# Side-chain replacements in a minibinder against a MOSC domain-containing protein

The target was a MOSC domain-containing protein from Alphaproteobacteria.

Target sequence: MQTIADLQSRFSRPGRIAWIGVRPARKAPMHGVQHAEIEETGLVGDHGRSEKRAVTLIQAEHLRVIEALCETQTVVPELLRRNVVVAGINLVALRGRPFWLGTALLEITGPCAPCSRMEAALGMGGYAAMRGHGGWCARVMAPGIAAVDDQLVPAAAERASDHEDRTGRERRDAPVTVFRTPEARR

Starting binder: MSREEEKKLKRIIAELRRFIKEKYGLNLSEKIARKQAKYFLRNGEEYLKNPNFTRENMERLAKR

Computed backbone of the complex, before any changes:
């Protein structure tokens, strides 16, 4: 028997970190790195540190969507000023549950709004084109390290419902995350 | 926190720093490693499901 919770826990495959970037100073361009330490306030080496918006993520697939909507020839990760590009998993489906990004544990806190500079960078209509495709902000539940080619994997680690269980309220069960096994893989 | 728990925490910190050095070639700071280890103590079963750790590392962490 399949519940909605079961369906929400099934993904075709784990995410893969395709790109990581930091801004070393205010107004500095983003530059790619192969590894990043992740603290509660964000990536070590990143300028704009914040607990609520510690790490910003965007789907690689959405770079292509933004290109199509903006008539821009190429949308590169540096342009969108997001820390992590992830391929292969739907980030919005991770809302409400933590996930591993490499060895760090994160949880989405909300969408990353396009900054006002996006209209200049992408052209007329660029701000609007990014709505719904501009990525997600996350908080860090457990520090760690992430590297290009590491996996993004949904987790069932401590959640807000565990906090409510301490007050005597019912605990909600999280289904086990299941990935489809490609025939060419183990 | 008891002395027993502190000893366990120190062992986990050492294992996590060892793993990070082995996998990434990086020296994770004691402060970050301690925070990660505290989370492991509460959520170890979930850490063991993370494929970004090696099988050997997961086995060493599970024995703590």
């Amino acid at each position: 028997m399949q519940t909605i919770a079961d369906l929400q826990s099934r993904f075709s495959r784990p995410g893969r970190i395709a790109w990581i970037g930091v801004r070393p100073a205010r107004k500095a361009p983003m530059h790619g790195v192969q590894h990043a330490e992740i603290e509660e306030t964000g990536l070590v080496g990143d300028h704009g540190r914040s607990e609520k918006r510690a790490v910003t993520l965007i789907q690689a697939e959405h770079l292509r969507v933004i290109e199509a909507l903006c008539e821009t020839q190429t949308v590169v990760p540096e342009l969108l000023r997001r820390n992590v590009v992830v391929a292969g998993i739907n980030l919005v489906a991770l809302r409400g549950r933590p996930f591993w990004l490499g060895t760090a544990l994160l949880e989405i806190t909300g969408p990353c709004a396009p900054c006002s500079r996006m209209e200049a960078a992408l052209g007329m209509g660029g701000y609007a084109a990014m709505r719904g495709h501009g990525g997600w902000c996350a908080r860090v539940m457990a520090p760690g390290i992430a590297a290009v080619d590491d996996q993004l994997v949904p987790a069932a680690a401590e959640r807000a419902s565990d906090h409510e269980d301490r007050t005597g309220r019912e605990r909600r069960d999280a289904p086990v995350t299941v990935f489809r096994t490609p025939e060419a893989r183990r | 926190m008891s002395r027993e728990e502190e000893k366990k925490l120190k062992r986990i910190i050492a294992e996590l720093r060892r793993f990070i050095k082995e996998k990434y070639g990086l020296n994770l700071s004691e402060k970050i490693a301690r925070k990660q280890a505290k989370y492991f103590l509460r959520n170890g079963e979930e850490y063991l499901k993370n494929p970004n750790f090696t099988r050997e590392n997961m086995e060493r962490l599970a024995k703590r």

None of these binders was made or assayed; all structures and binding effects are predictions.

## 1. Tyr47→Lys

Tyr47→Lys seemed to diminish predicted affinity, so the starting design remained the parent. Both side chains, on the binder's second helix, lay against target Trp100, but binder Glu46 lost contact with target Ala156. A flexible, charged lysine may be a poorer partner for tryptophan than another aromatic ring.

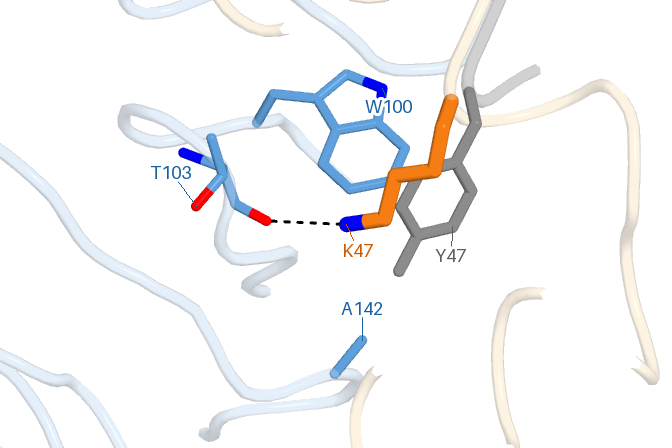
Tyr47→Lys, with the old side chain in gray, the new in orange, and target Trp100, Thr103 and Ala142 in blue. Only one of the repeated predictions is pictured each time, with dashes for its possible hydrogen bonds; a bond that most other predictions lack is treated as absent in the text.

## 2. Asn50→Glu

After Asn50→Glu, the binder was predicted to bind far more loosely, and the replacement was dropped. This loop asparagine had touched target Trp100 and hydrogen-bonded to the backbone of target Gly102. The variant could not be placed reliably on the target, possibly because glutamate is longer and lacks the amide's hydrogen-bond donor.

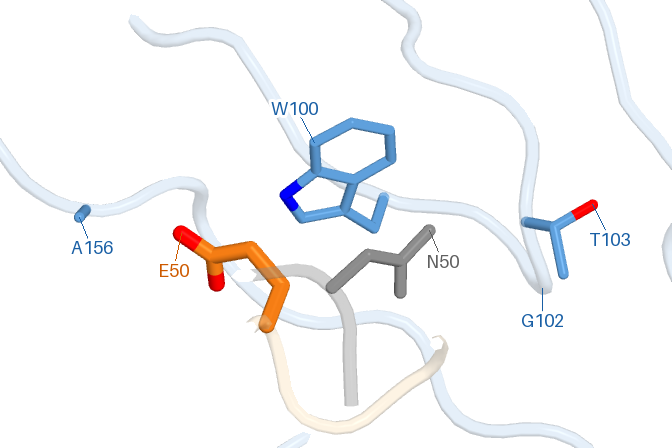
Asn50→Glu beside target Trp100, Gly102 and Thr103.

## 3. Leu26→His

Versus the parent, the Leu26→His variant was modelled as the stronger binder, and it became the new parent. In the loop between the helices, histidine kept leucine's contacts with target His35 and Ile145 and added a hydrogen bond to target Glu37. Binder Gln36 also met target Gly144. A ring that both packs and donates a hydrogen bond plausibly suited this partly polar patch.

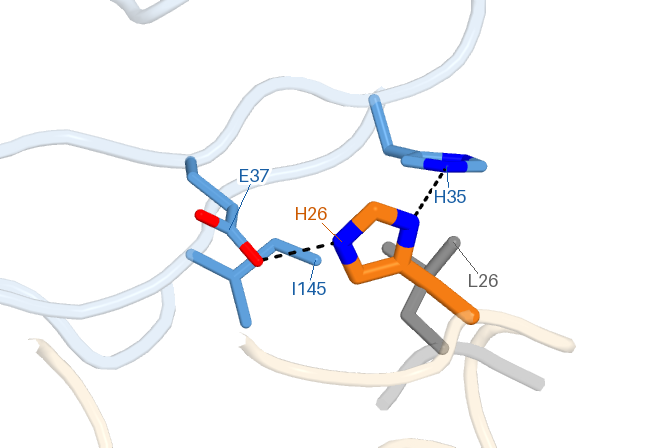
Leu26→His with target His35, Glu37 and Ile145.

## 4. Phe53→His

When Phe53→His was applied, computed binding stayed about flat, and the parent was retained. Phenylalanine, in the loop after the second helix, had rested on target Thr103, which histidine only grazed. Close packing there was apparently dispensable.

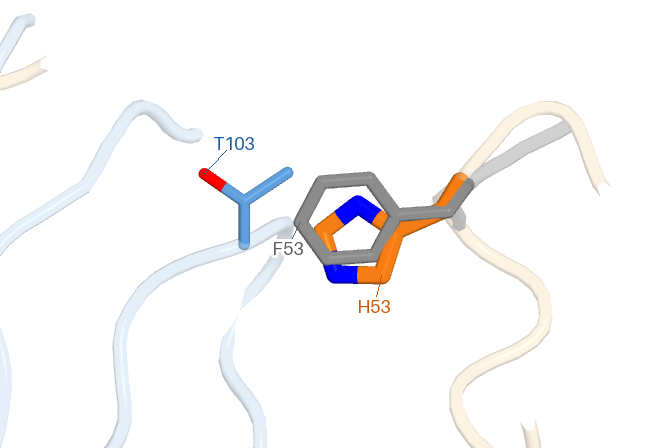
Phe53→His next to target Thr103.

## 5. His26→Gln + Tyr39→Val + Pro51→Tyr

What His26→Gln + Tyr39→Val + Pro51→Tyr produced was much weaker predicted binding, and none was kept. In the parent, His26 had bonded to target Glu37, Tyr39 had covered target Leu105 and Ala142, and Pro51 had met target Gln151 and Val153. No dependable arrangement emerged for the variant, and with several patches altered together, no single replacement could be blamed.

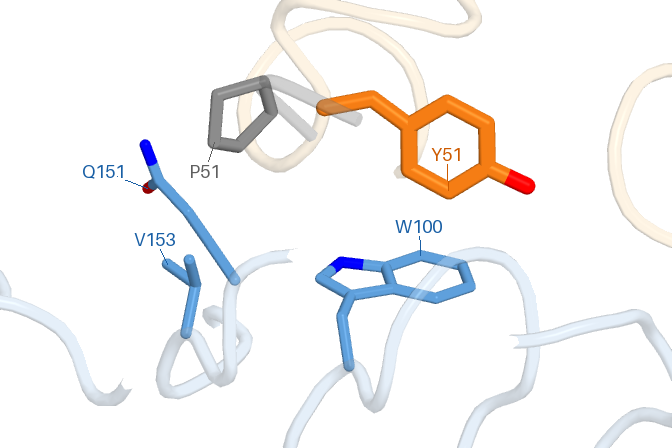
Pro51→Tyr, with the variant laid onto the parent's pose, near target Trp100, Gln151 and Val153.

## 6. Ile32→Tyr

Ile32→Tyr seemed to diminish modelled affinity sharply and was discarded. Early in the second helix, isoleucine had fitted against target Glu37, Glu39, Pro143 and Gly144. Tyrosine kept only Glu39 and Pro143, and binder Gln36 also lost target Gly144. The ring was probably too bulky for a site that suited a compact, branched side chain.

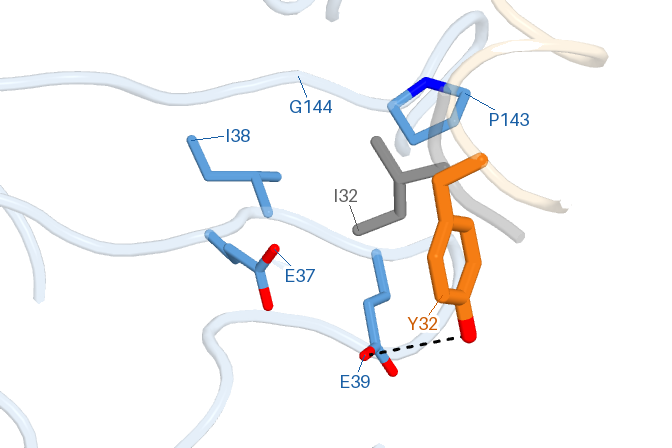
Ile32→Tyr among target Glu37, Glu39, Pro143 and Gly144.

## 7. Leu28→Pro

After Leu28→Pro, the binder was expected to bind more loosely, so leucine stayed. It had leaned on target Glu37, whereas proline merely brushed target Glu37 and Ile145. Binder His26 also lost its contact with Ile145, suggesting that proline's constrained backbone reshaped the loop between the helices.

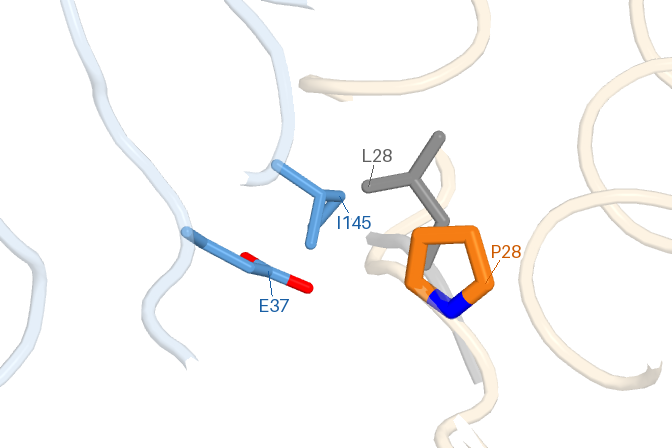
Leu28→Pro beside target Glu37 and Ile145.

## 8. Ser29→His + Tyr39→Phe + Arg42→Lys

Versus the parent, the Ser29→His + Tyr39→Phe + Arg42→Lys variant was predicted to be the stronger binder, and all three replacements were carried forward. In the loop, His29 kept a backbone hydrogen bond to target Glu37 but gave up serine's side-chain bond. On the second helix, Phe39 retained target Leu105 and Ala142 and added target Phe179 and Pro182, while position 42 traded a faint contact with target Glu164 for one with target Arg180.

Binder Asn43 and Glu46 also reached target Phe179, and Asn43 bonded to the backbone of target Arg180, although binder Gln36 left target Gly144. Removing tyrosine's hydroxyl may have let the target's C-terminal stretch settle against a nonpolar ring, but no variant isolated that replacement.

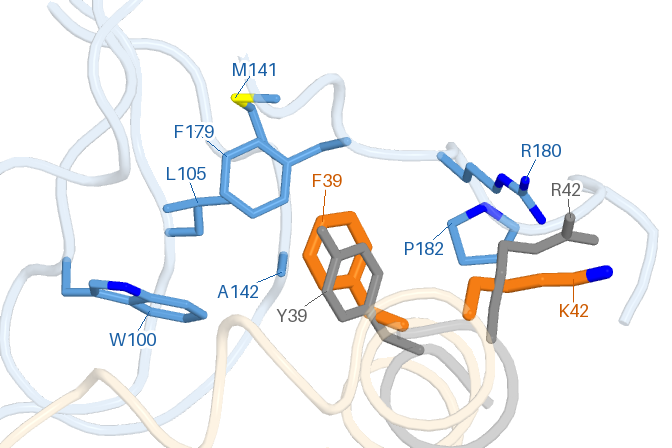
Tyr39→Phe + Arg42→Lys with target Leu105, Ala142, Phe179, Arg180 and Pro182.

## 9. Phe39→Ile

When Phe39→Ile was applied, predicted binding went down, and phenylalanine was retained. Isoleucine touched target Ala142 but no longer Leu105, Phe179 or Pro182, and binder Asn43 lost its bond to target Arg180. New contacts from binder Ile32 and Gln36 to target Gly144 did not compensate. Isoleucine was probably too short to span this hydrophobic patch.

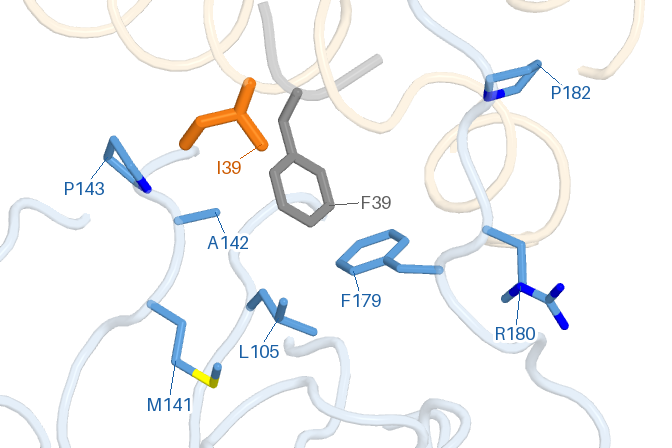
Phe39→Ile among target Leu105, Ala142, Phe179 and Pro182.

## 10. Lys42→Met

What Lys42→Met produced was essentially unaltered computed binding, so the parent stood. Lysine had hardly reached target Arg180, whereas methionine lay along target Arg180, Thr181 and Pro182. Binder His26 also gained a hydrogen bond to target His35. The contacts did not explain why no benefit followed.

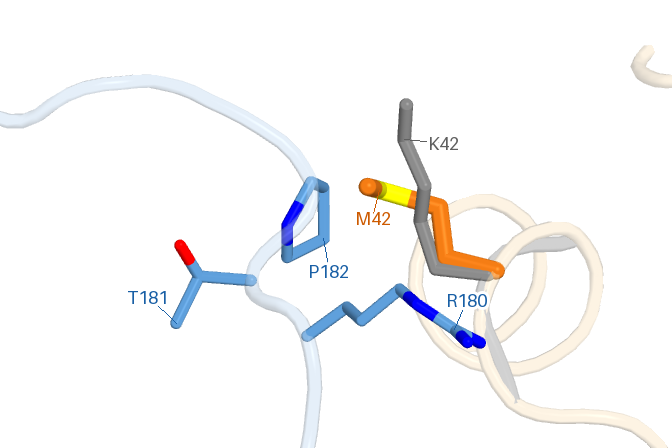
Lys42→Met alongside target Arg180, Thr181 and Pro182.

## 11. Lys38→Asn + Glu46→Thr + Phe53→Met

Lys38→Asn + Glu46→Thr + Phe53→Met seemed to lower predicted affinity, and the set was dropped. Position 38 had no lasting target contact in either form, and Met53 still met target Thr103. On the second helix, Glu46 had touched target Thr177 and Phe179, while threonine touched target Trp100 instead. Binder Phe39 lost Phe179 too, and binder Asn43 lost its bond to target Arg180. A looser hold on the C-terminal stretch may have been responsible, though the replacements were not separated.

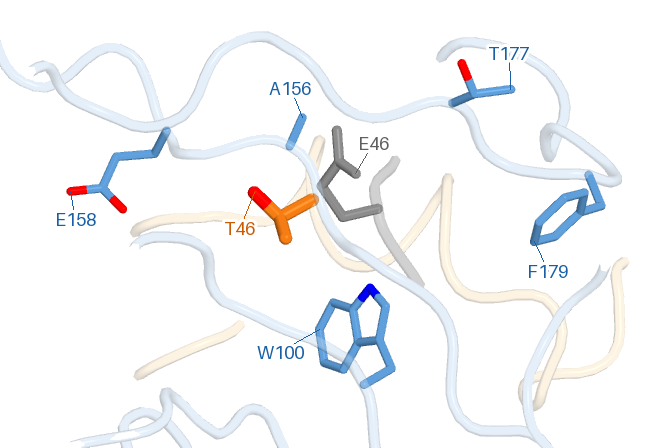
Glu46→Thr with target Trp100, Thr177 and Phe179.

## 12. Gln36→Trp

After Gln36→Trp, the binder was modelled as binding far more loosely, so glutamine stayed. From the second helix it had hydrogen-bonded to both the backbone and side chain of target Thr103. Tryptophan spread over target Thr103, Pro143, Gly144 and Ile145 without those bonds. Binder Phe39 and Asn43 also parted from target Phe179, and the bond to target Arg180 vanished. Bulk apparently could not replace well-placed polar groups.

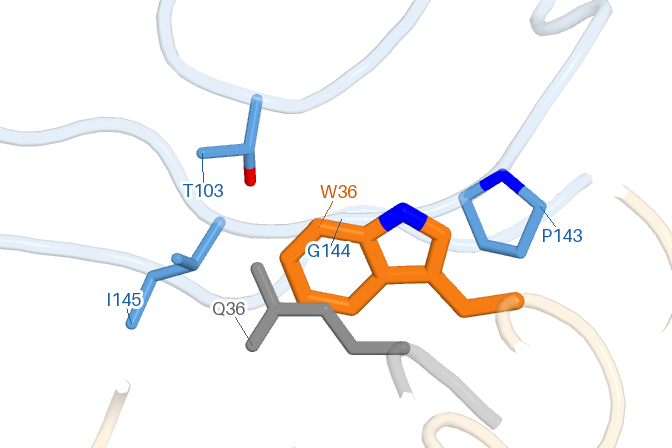
Gln36→Trp near target Thr103, Pro143, Gly144 and Ile145.

## 13. Lys23→Glu + Phe39→Asp + Asn50→Gln

Versus the parent, the Lys23→Glu + Phe39→Asp + Asn50→Gln variant was predicted to be much the weaker binder and was set aside. Reversing the charge at position 23, on the first helix, removed a salt bridge to target Asp150. Asp39 kept only target Ala142 from the hydrophobic patch, and Gln50 touched target Trp100 without bonding to Gly102. Binder Asp39 and Glu46 formed salt bridges to target Arg159, but contacts with target Phe179 and Arg180 disappeared. Any of these losses could have contributed.

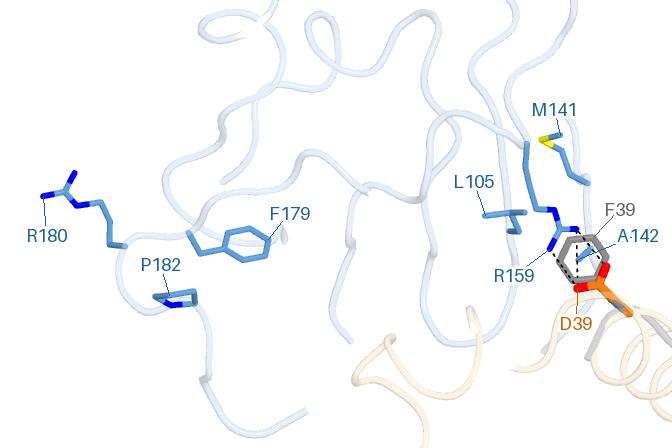
Phe39→Asp with target Leu105, Ala142, Arg159 and Phe179.

## 14. Asn50→Ser

When Asn50→Ser was applied, computed binding fell, and asparagine was kept. Serine still touched target Trp100 but missed the backbone of target Gly102, presumably being too short. Binder Phe40 and Tyr47 gained contacts with target Trp100 and Leu105, respectively, but the salt bridge to target Asp150 broke, and binder Phe39 and Asn43 left target Phe179.

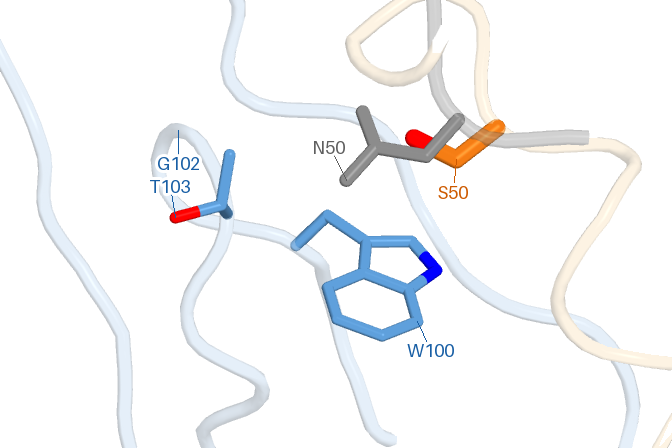
Asn50→Ser beside target Trp100, Gly102 and Thr103.

## 15. Leu28→Lys + Lys38→Asp + Tyr47→Gln

What Leu28→Lys + Lys38→Asp + Tyr47→Gln produced was far weaker predicted binding, leaving the parent in place. Leu28 had rested on target Glu37 and Tyr47 on target Trp100, while Lys38 had no consistent target partner. The variant's placement was too uncertain to assign contacts, so lost packing at positions 28 and 47 was only a possible cause.

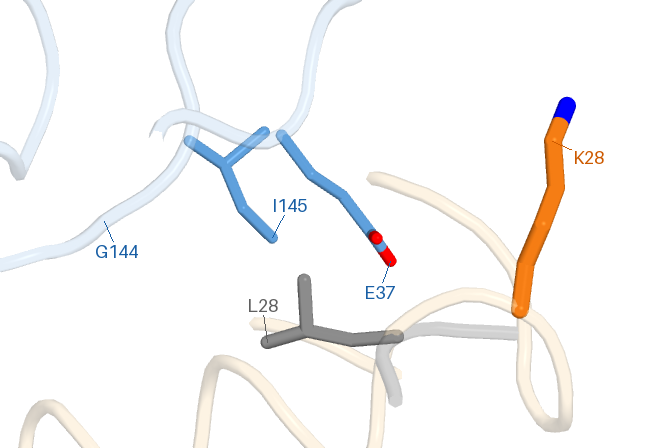
Leu28→Lys near target Glu37, Gly144 and Ile145.

## 16. Phe53→Arg

Phe53→Arg seemed to diminish computed affinity greatly and was not adopted. Arginine met target Thr103 just as phenylalanine had, so the local contact did not explain the drop. Binder His26 gained a bond to target His35 and binder Ile32 reached target Gly144, but binder Phe39 and Asn43 lost target Phe179, and the bond to target Arg180 broke. Since histidine had been tolerated here, arginine's length or charge may have shifted the binder.

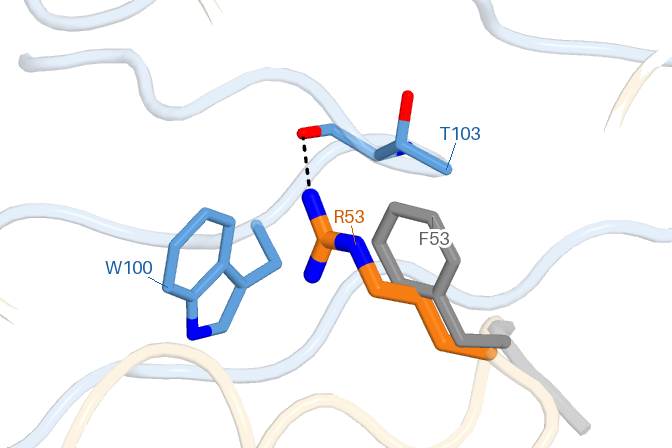
Phe53→Arg with target Trp100 and Thr103.

## The final design and what the target wants

The best design was variant 8, carrying Leu26→His + Ser29→His + Tyr39→Phe + Arg42→Lys. It was predicted to bind far better than the starting design, with a confidently modelled interface.

Final binder: MSREEEKKLKRIIAELRRFIKEKYGHNLHEKIARKQAKFFLKNGEEYLKNPNFTRENMERLAKR

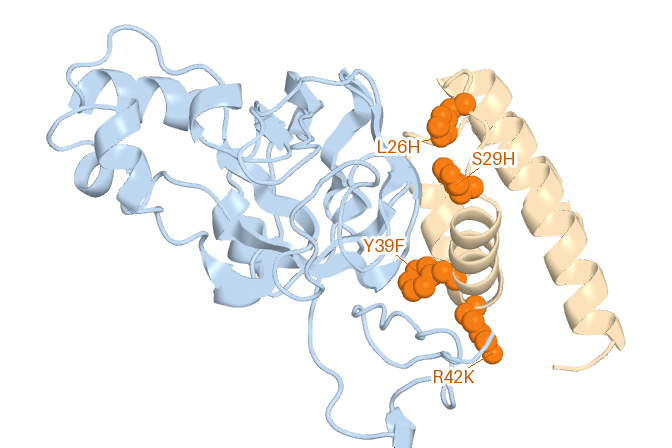
The whole final complex, with the target in pale blue, the binder in pale orange, and side chains that differ from the start as orange spheres.

For packing, the predictions favored phenylalanine at binder position 39, spanning target Leu105, Ala142, Phe179 and Pro182, and tyrosine at 47 against target Trp100. They also favored compact isoleucine at 32 by target Pro143, leucine at 28 by target Glu37, and a ring, phenylalanine or histidine, at 53.

For polar contacts, they favored histidine at binder position 26 for target Glu37, glutamine at 36 for target Thr103, and asparagine at 50 for the backbone of target Gly102. Binder Lys23 paired with target Asp150, although it was never varied alone. Position 42 accepted lysine or methionine.

The predictions argued against large rings at binder positions 32 and 36, proline at 28, a smaller side chain at 39, serine or glutamate at 50, and long, positively charged side chains at 47 and 53.